Mutating a nanobody against a SiaC family protein

The target was a SiaC family regulatory phosphoprotein domain-containing protein from Bacteroidota, possibly a single domain of it: MNPIKIEGTEDTPAVCLDKTIGVFEVSGRSLPEDAAGFYAPILKWLENYAADPNPKTEFTIKLEYFNTASSKLLLDLLTRLEKISNAKILWYSYEDDEDMQEAGQEFSELVEVPFELKNF

The starting binder was this nanobody (VHH): QVQLQESGGGLVQPGGSLRLSCAASGFTFRGNPMYWVRQAPEKGLEWVSTIFRFLGFTYYKDSVKGRFTVSRDNAKNTLYLQMNSLKPEDAAQYYCAKGLGDHVKGRVADVDLLYRGQGTQVTVSS

Here is the predicted structure of the unmutated complex.
Amino acid sequence: MNPIKIEGTEDTPAVCLDKTIGVFEVSGRSLPEDAAGFYAPILKWLENYAADPNPKTEFTIKLEYFNTASSKLLLDLLTRLEKISNAKILWYSYEDDEDMQEAGQEFSELVEVPFELKNF
Amino acid sequence: QVQLQESGGGLVQPGGSLRLSCAASGFTFRGNPMYWVRQAPEKGLEWVSTIFRFLGFTYYKDSVKGRFTVSRDNAKNTLYLQMNSLKPEDAAQYYCAKGLGDHVKGRVADVDLLYRGQGTQVTVSS
């Protein structure tokens, strides 16, 4: 399956989804004007990936900020990982960013996938 | 000590509305996801709604989606359930609930893993 590689902007995250090299990462800032449109190809890619996943999947979230519209799409994204055997989510936050740490903790309570809460 | 006190139940006609309240104390209310569960006569407890503490996500049993709205006021340590377009099948004892211990129990509560109050009765009849 073809990889996704999206370069980040000031308002949209960088995305790298590559089954062959085992990289699954979303990073930067998420304030897209059309959150559903931005995340749609990512959600579709994950749905296709879930049909024949790698033996291990480590999905990395390195977001410095996200708005409310993005939080709904992030929940959809992370929920797609529930159907993937041996998946885990690596959630990064700065040590002094209590809001991002709390968001990671709450996402870990919302989805049935193991989380590792890490610092940058 | 955890205390949950439900109120606002009563008798309404089909299609009517009620607003349930739950006063909470004895724990850090704003740090906990909160739940509504209900029990009809001769039936087990069933999950109705969940509201999370930080990101604001809410979840509903399919049969109440679009009719019920869960909300919370952290300043008043109070959980609410606005029930609109009530049907006879909504008649039940309604309970406010939180998870046992320090761990969150997910979007849909396992009702056996909840601490709940005494409940408030909702009756729907013409």

The site was mostly helical. On the target, F66, L75, A103, F107 and L110 formed a hydrophobic patch beside an acidic stretch made of E98, D99, E102, E106 and E109. The nanobody approached it mainly through CDR2. Residues are numbered sequentially along each chain, without an antibody scheme. All structures and binding effects here were computed predictions, and experiments might show something different.

1. The first mutant combined F54->R and L55->V in CDR2. Binder F54 had rested against target D99, E102 and A103, and binder L55 against target F66, A103, E106 and F107. Both had backbone hydrogen bonds to target E106. With these mutations, the binder was predicted to bind far less readily. No reliable pose emerged, so there were no new contacts to read, and neither mutation could be singled out.

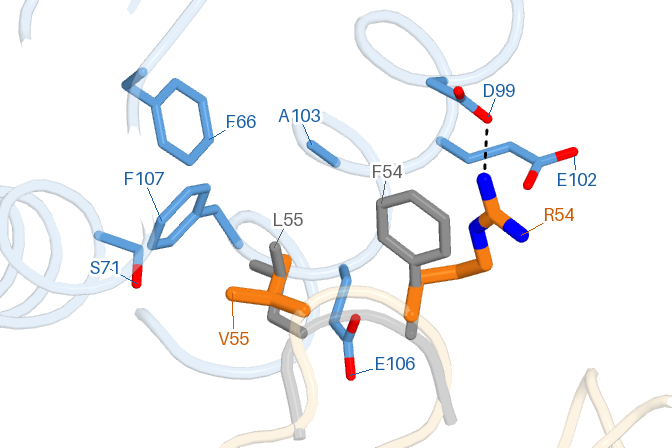
Binder F54->R and L55->V, with old side chains in gray, new ones in orange, and target residues including F66, D99, E102 and F107 in blue. The close-ups each come from a single predicted structure, whose polar contacts are dashed; the discussion ignores those that don't recur across predictions.

2. Next, L55->A alone was made in the starting design, shortening the side chain that had reached target F66 and F107. It impaired predicted binding severely, and the binder could not be placed with confidence. A methyl group probably filled too little of the hydrophobic space that leucine had occupied.

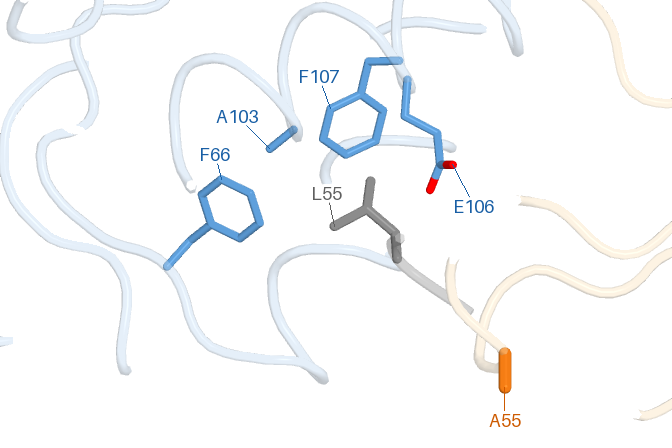
Binder L55->A, overlaid on the earlier pose, with target F66, A103, E106 and F107.

3. This mutant paired F57->Y in CDR2 with R107->L in CDR3. Binder F57 had lain against target S71, K72, L75, F107 and L110, while binder R107 had hydrogen-bonded to target T79 and the backbone of target L110. The complex was expected to be much weaker, and its geometry was uncertain. Burying a hydroxyl among nonpolar groups may have been costly, as may losing the arginine's hydrogen bonds.

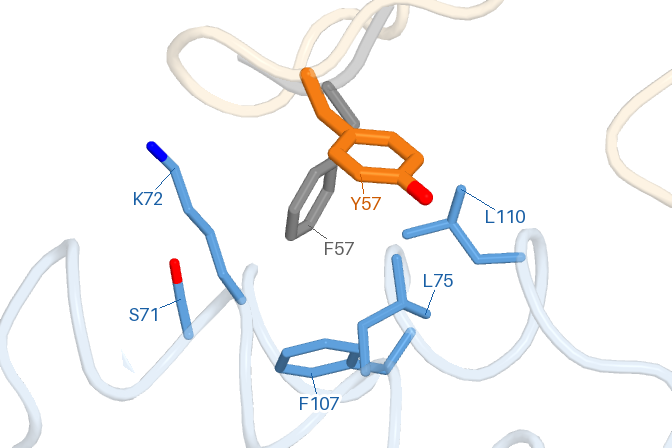
Binder F57->Y, overlaid on the earlier pose, with target S71, K72, L75, F107 and L110.

4. The binder was altered by R53->N and L55->Y. Its R53 had formed salt bridges with target E102 and E109 and a backbone hydrogen bond to target E106, and its L55 had sat in the hydrophobic patch. The modelled grip loosened greatly, leaving no dependable pose. Asparagine lacked the charge for salt bridges and tyrosine may have been too bulky, but the two effects could not be separated.

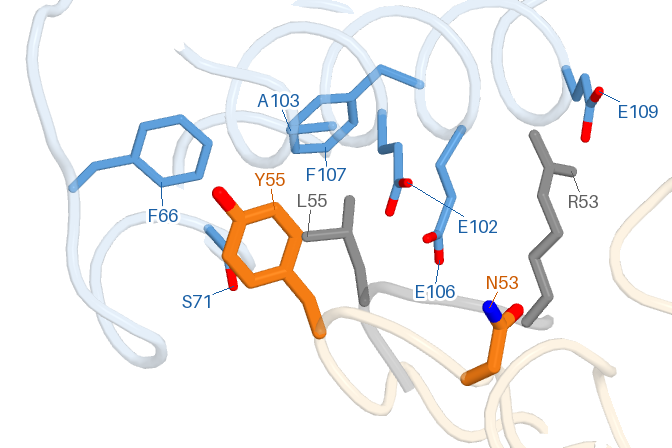
Binder R53->N and L55->Y near target F66, E102, E106, F107 and E109.

5. R53->L and F54->Y changed the two binder residues facing the acidic stretch, where the arginine had paired with target E102 and E109 and the phenylalanine had covered target D99, E102 and A103. When both were introduced, predicted binding weakened sharply, and the starting design remained the running best. No convincing pose was found. Removing a positive charge beside so many carboxylates was one possible cause, though the added hydroxyl could also have mattered.

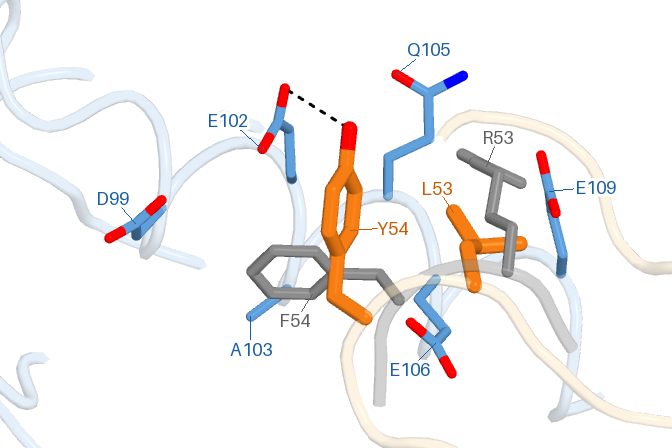
Binder R53->L and F54->Y near target D99, E102, Q105, E106 and E109.

6. G31->K in CDR1 and G99->N in CDR3 replaced two binder glycines that had no persistent contact with the target. This mutant was predicted to bind more readily and became the running best, so both mutations were carried forward. Neither new side chain made a lasting contact, which left the gain unexplained. Stiffer loops or extra positive charge near an acidic target might have helped.

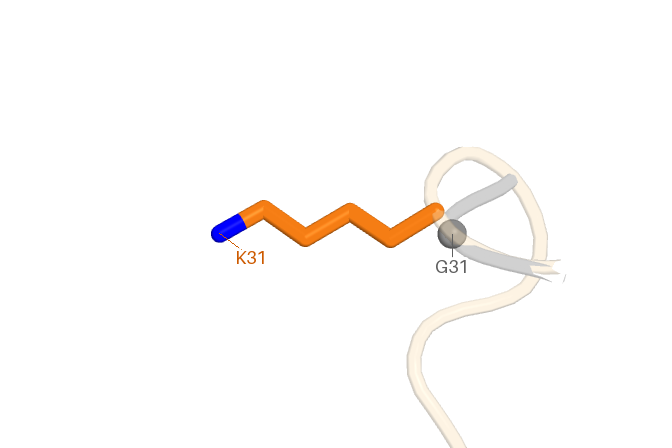
Binder G31->K, with no target residue near enough to be drawn.

7. On that background, F57->L replaced the binder ring that had spanned target S71, K72, L75, F107 and L110. It impaired computed binding and was dropped. The leucine touched only target S71 and K72. Binder Y59 also lost its contact with target L110, and a backbone hydrogen bond between binder G106 and target E109 disappeared. Being hydrophobic was apparently not enough here without the ring's reach and flat face.

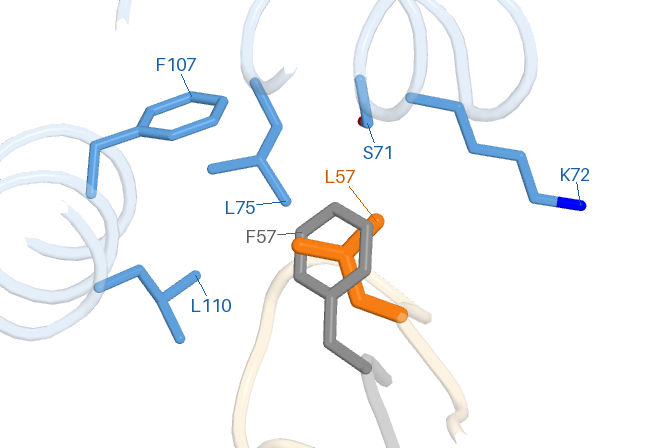
Binder F57->L beside target S71, K72, L75, F107 and L110.

8. L55->V was then tried alone, at the binder leucine that had touched target F66, A103, E106 and F107. It was expected to weaken the complex relative to the running best. Valine kept the backbone hydrogen bond and the contacts with target E106 and F107, but no longer reached F66 or A103. Binder R53 lost a salt bridge it had made to target E106 in the running best, and binder R107 lost its bond to target T79. As with alanine, the side chain seemed too short.

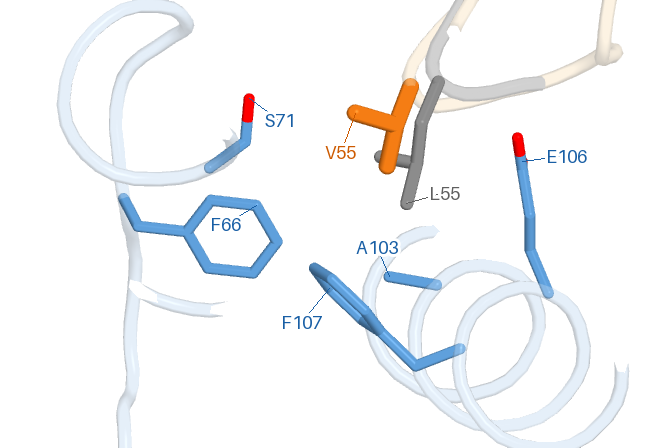
Binder L55->V among target F66, S71, A103, E106 and F107.

9. The mutation R53->H removed a binder arginine that by then bridged target E102, E106 and E109. The predicted grip loosened. Histidine merely leaned on target E106, without the salt bridges or the backbone hydrogen bond. Being shorter and mostly neutral, it probably gave up those interactions with little in return.

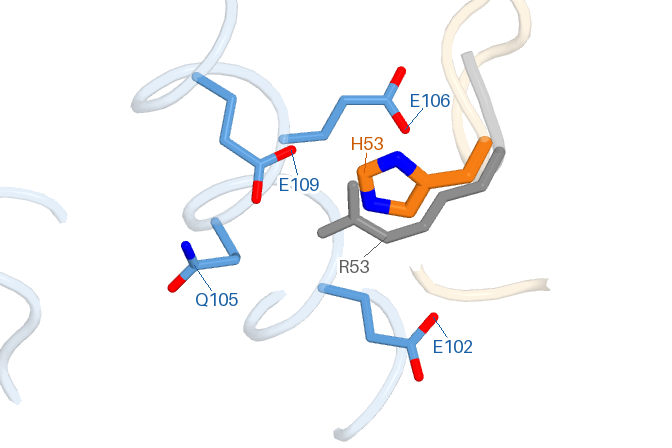
Binder R53->H facing target E102, Q105, E106 and E109.

10. F52->Y in CDR2 came with V104->A in CDR3. Binder F52 had pressed against target E106 and L110, whereas binder V104 had only grazed target E109. Once the pair was introduced, modelled binding weakened. Both new residues kept those contacts, but binder R53 lost its salt bridge and backbone hydrogen bond to target E106. The hydroxyl may have nudged CDR2, although a contribution from the alanine could not be excluded.

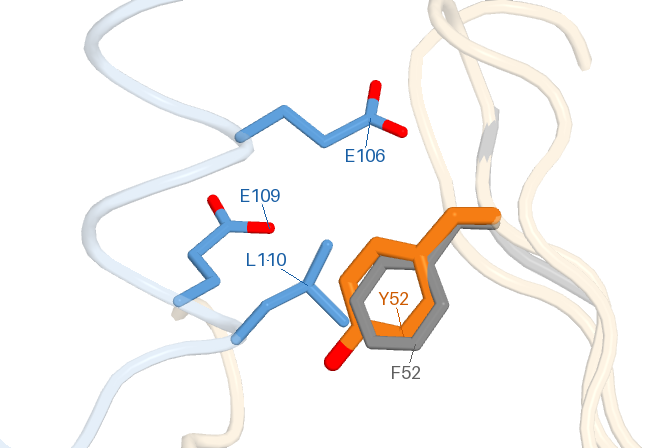
Binder F52->Y next to target E106, E109 and L110.

11. This mutant carried L55->I and Y59->A, at binder positions that had touched the patch around target F66 and F107, and target L110, respectively. It was predicted to bind less readily than the running best. Isoleucine added a backbone hydrogen bond to target S71 but, like valine, missed target F66 and A103. The alanine made no regular contact, while binder R53 gained packing against target E106. Either a poorly fitting beta-branched side chain or the missing tyrosine ring could have outweighed those gains.

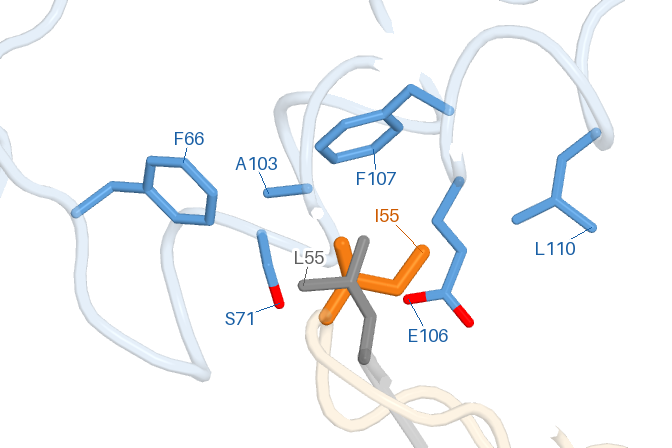
Binder L55->I with target F66, S71, A103, E106, F107 and L110.

12. R53->P in CDR2 was combined with L114->V in CDR3. Binder R53 had paired with target E102, E106 and E109, and binder L114 had made no consistent contact. The combination improved predicted binding and became the running best. Proline rested on target E106, and the valine still made no lasting contact. Elsewhere, binder R30 gained a salt bridge to target E102, and binder H103 packed against and hydrogen-bonded to target Q105. Unlike the other replacements at 53, proline may have fixed the loop in a shape that let other residues compensate for the arginine, though it was never tested apart from L114->V.

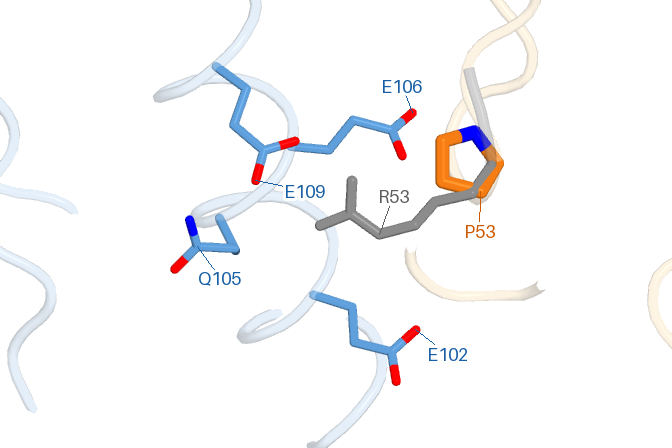
Binder R53->P facing target E102, Q105, E106 and E109.

13. With those mutations retained, F54->K replaced the binder ring lying over target D99, E102 and A103. It was expected to strengthen the complex, and this mutant took over as the running best. Lysine kept the backbone hydrogen bond to target E106, lay along D99, E102 and E106, and formed salt bridges with D99 and E102. Binder R30 also gained a salt bridge to target E98. A flexible cation probably suited this acidic surface better than a neutral ring. Arginine had been tried here only alongside L55->V, itself unfavorable, so the first mutant did not contradict that reading.

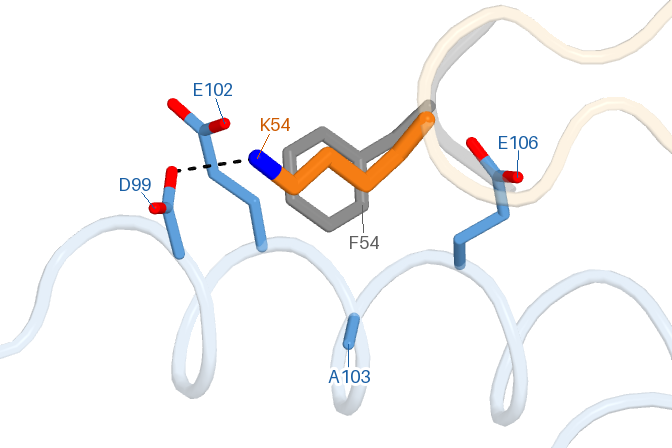
Binder F54->K beside target D99, E102, A103 and E106.

14. The running best was altered by K54->D and V104->K. Binder K54 had bridged target D99 and E102, and binder V104 had brushed target E109. The computed grip loosened drastically, no trustworthy pose remained, and both mutations were dropped. Repulsion between the aspartate and the target's carboxylates was a likely reason, but the effect of the lysine at 104 was not isolated.

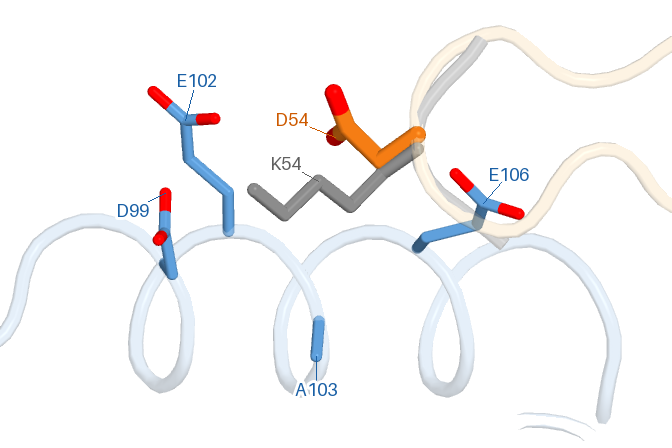
Binder K54->D beside target D99, E102, A103 and E106.

15. F52->N put a small polar side chain where the binder's ring had met target E106 and L110. When it was introduced, predicted binding became far weaker. Asparagine still touched both residues, so the contacts alone did not account for the drop. It may have buried target L110 much less effectively than phenylalanine had.

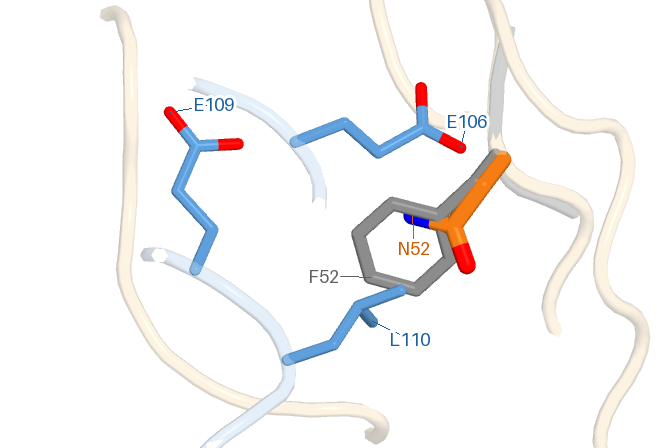
Binder F52->N next to target E106, E109 and L110.

The best design overall was mutant 13, which carried G31->K, R53->P, F54->K, G99->N and L114->V. It was predicted to bind far better than the starting nanobody, with a confidently modelled interface.

Its sequence was: QVQLQESGGGLVQPGGSLRLSCAASGFTFRKNPMYWVRQAPEKGLEWVSTIFPKLGFTYYKDSVKGRFTVSRDNAKNTLYLQMNSLKPEDAAQYYCAKNLGDHVKGRVADVDLVYRGQGTQVTVSS

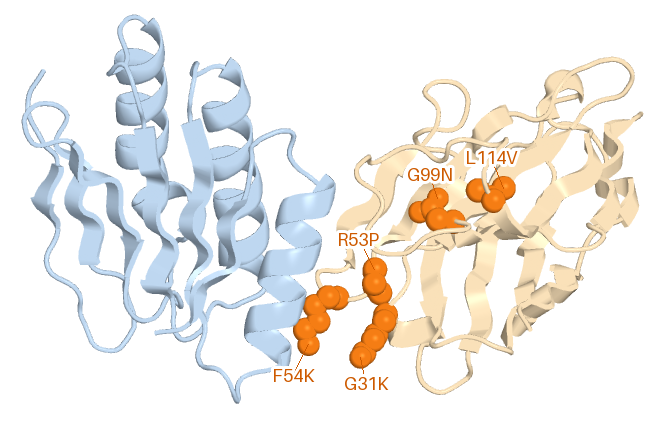
The whole final complex, with the target in pale blue, the binder in pale orange and the side chains that differ from the start as orange spheres.

For this target, the predictions favored a hydrophobic core in CDR2: binder F52 against target E106 and L110, binder L55 reaching target F66 and F107, and binder F57 lying across target S71, K72, L75 and L110, with binder Y59 also covering L110. Beside that core they favored positive charge, with binder K54 pairing with target D99 and E102, and binder R30 with target E98 and E102. Position 53 did not have to be charged, since proline served well there together with L114->V, although histidine did worse than arginine. In CDR3, binder H103, K105, G106 and R107 added hydrogen bonds along target S108 to V111, mostly to its backbone.

The predictions argued against shortening binder L55 or trading the rings at 52 and 57 for smaller side chains. On the weaker evidence of paired mutations, they also disfavored isoleucine at 55, tyrosine at 52, 55 or 57, and an acidic residue at 54 facing the target's own carboxylates.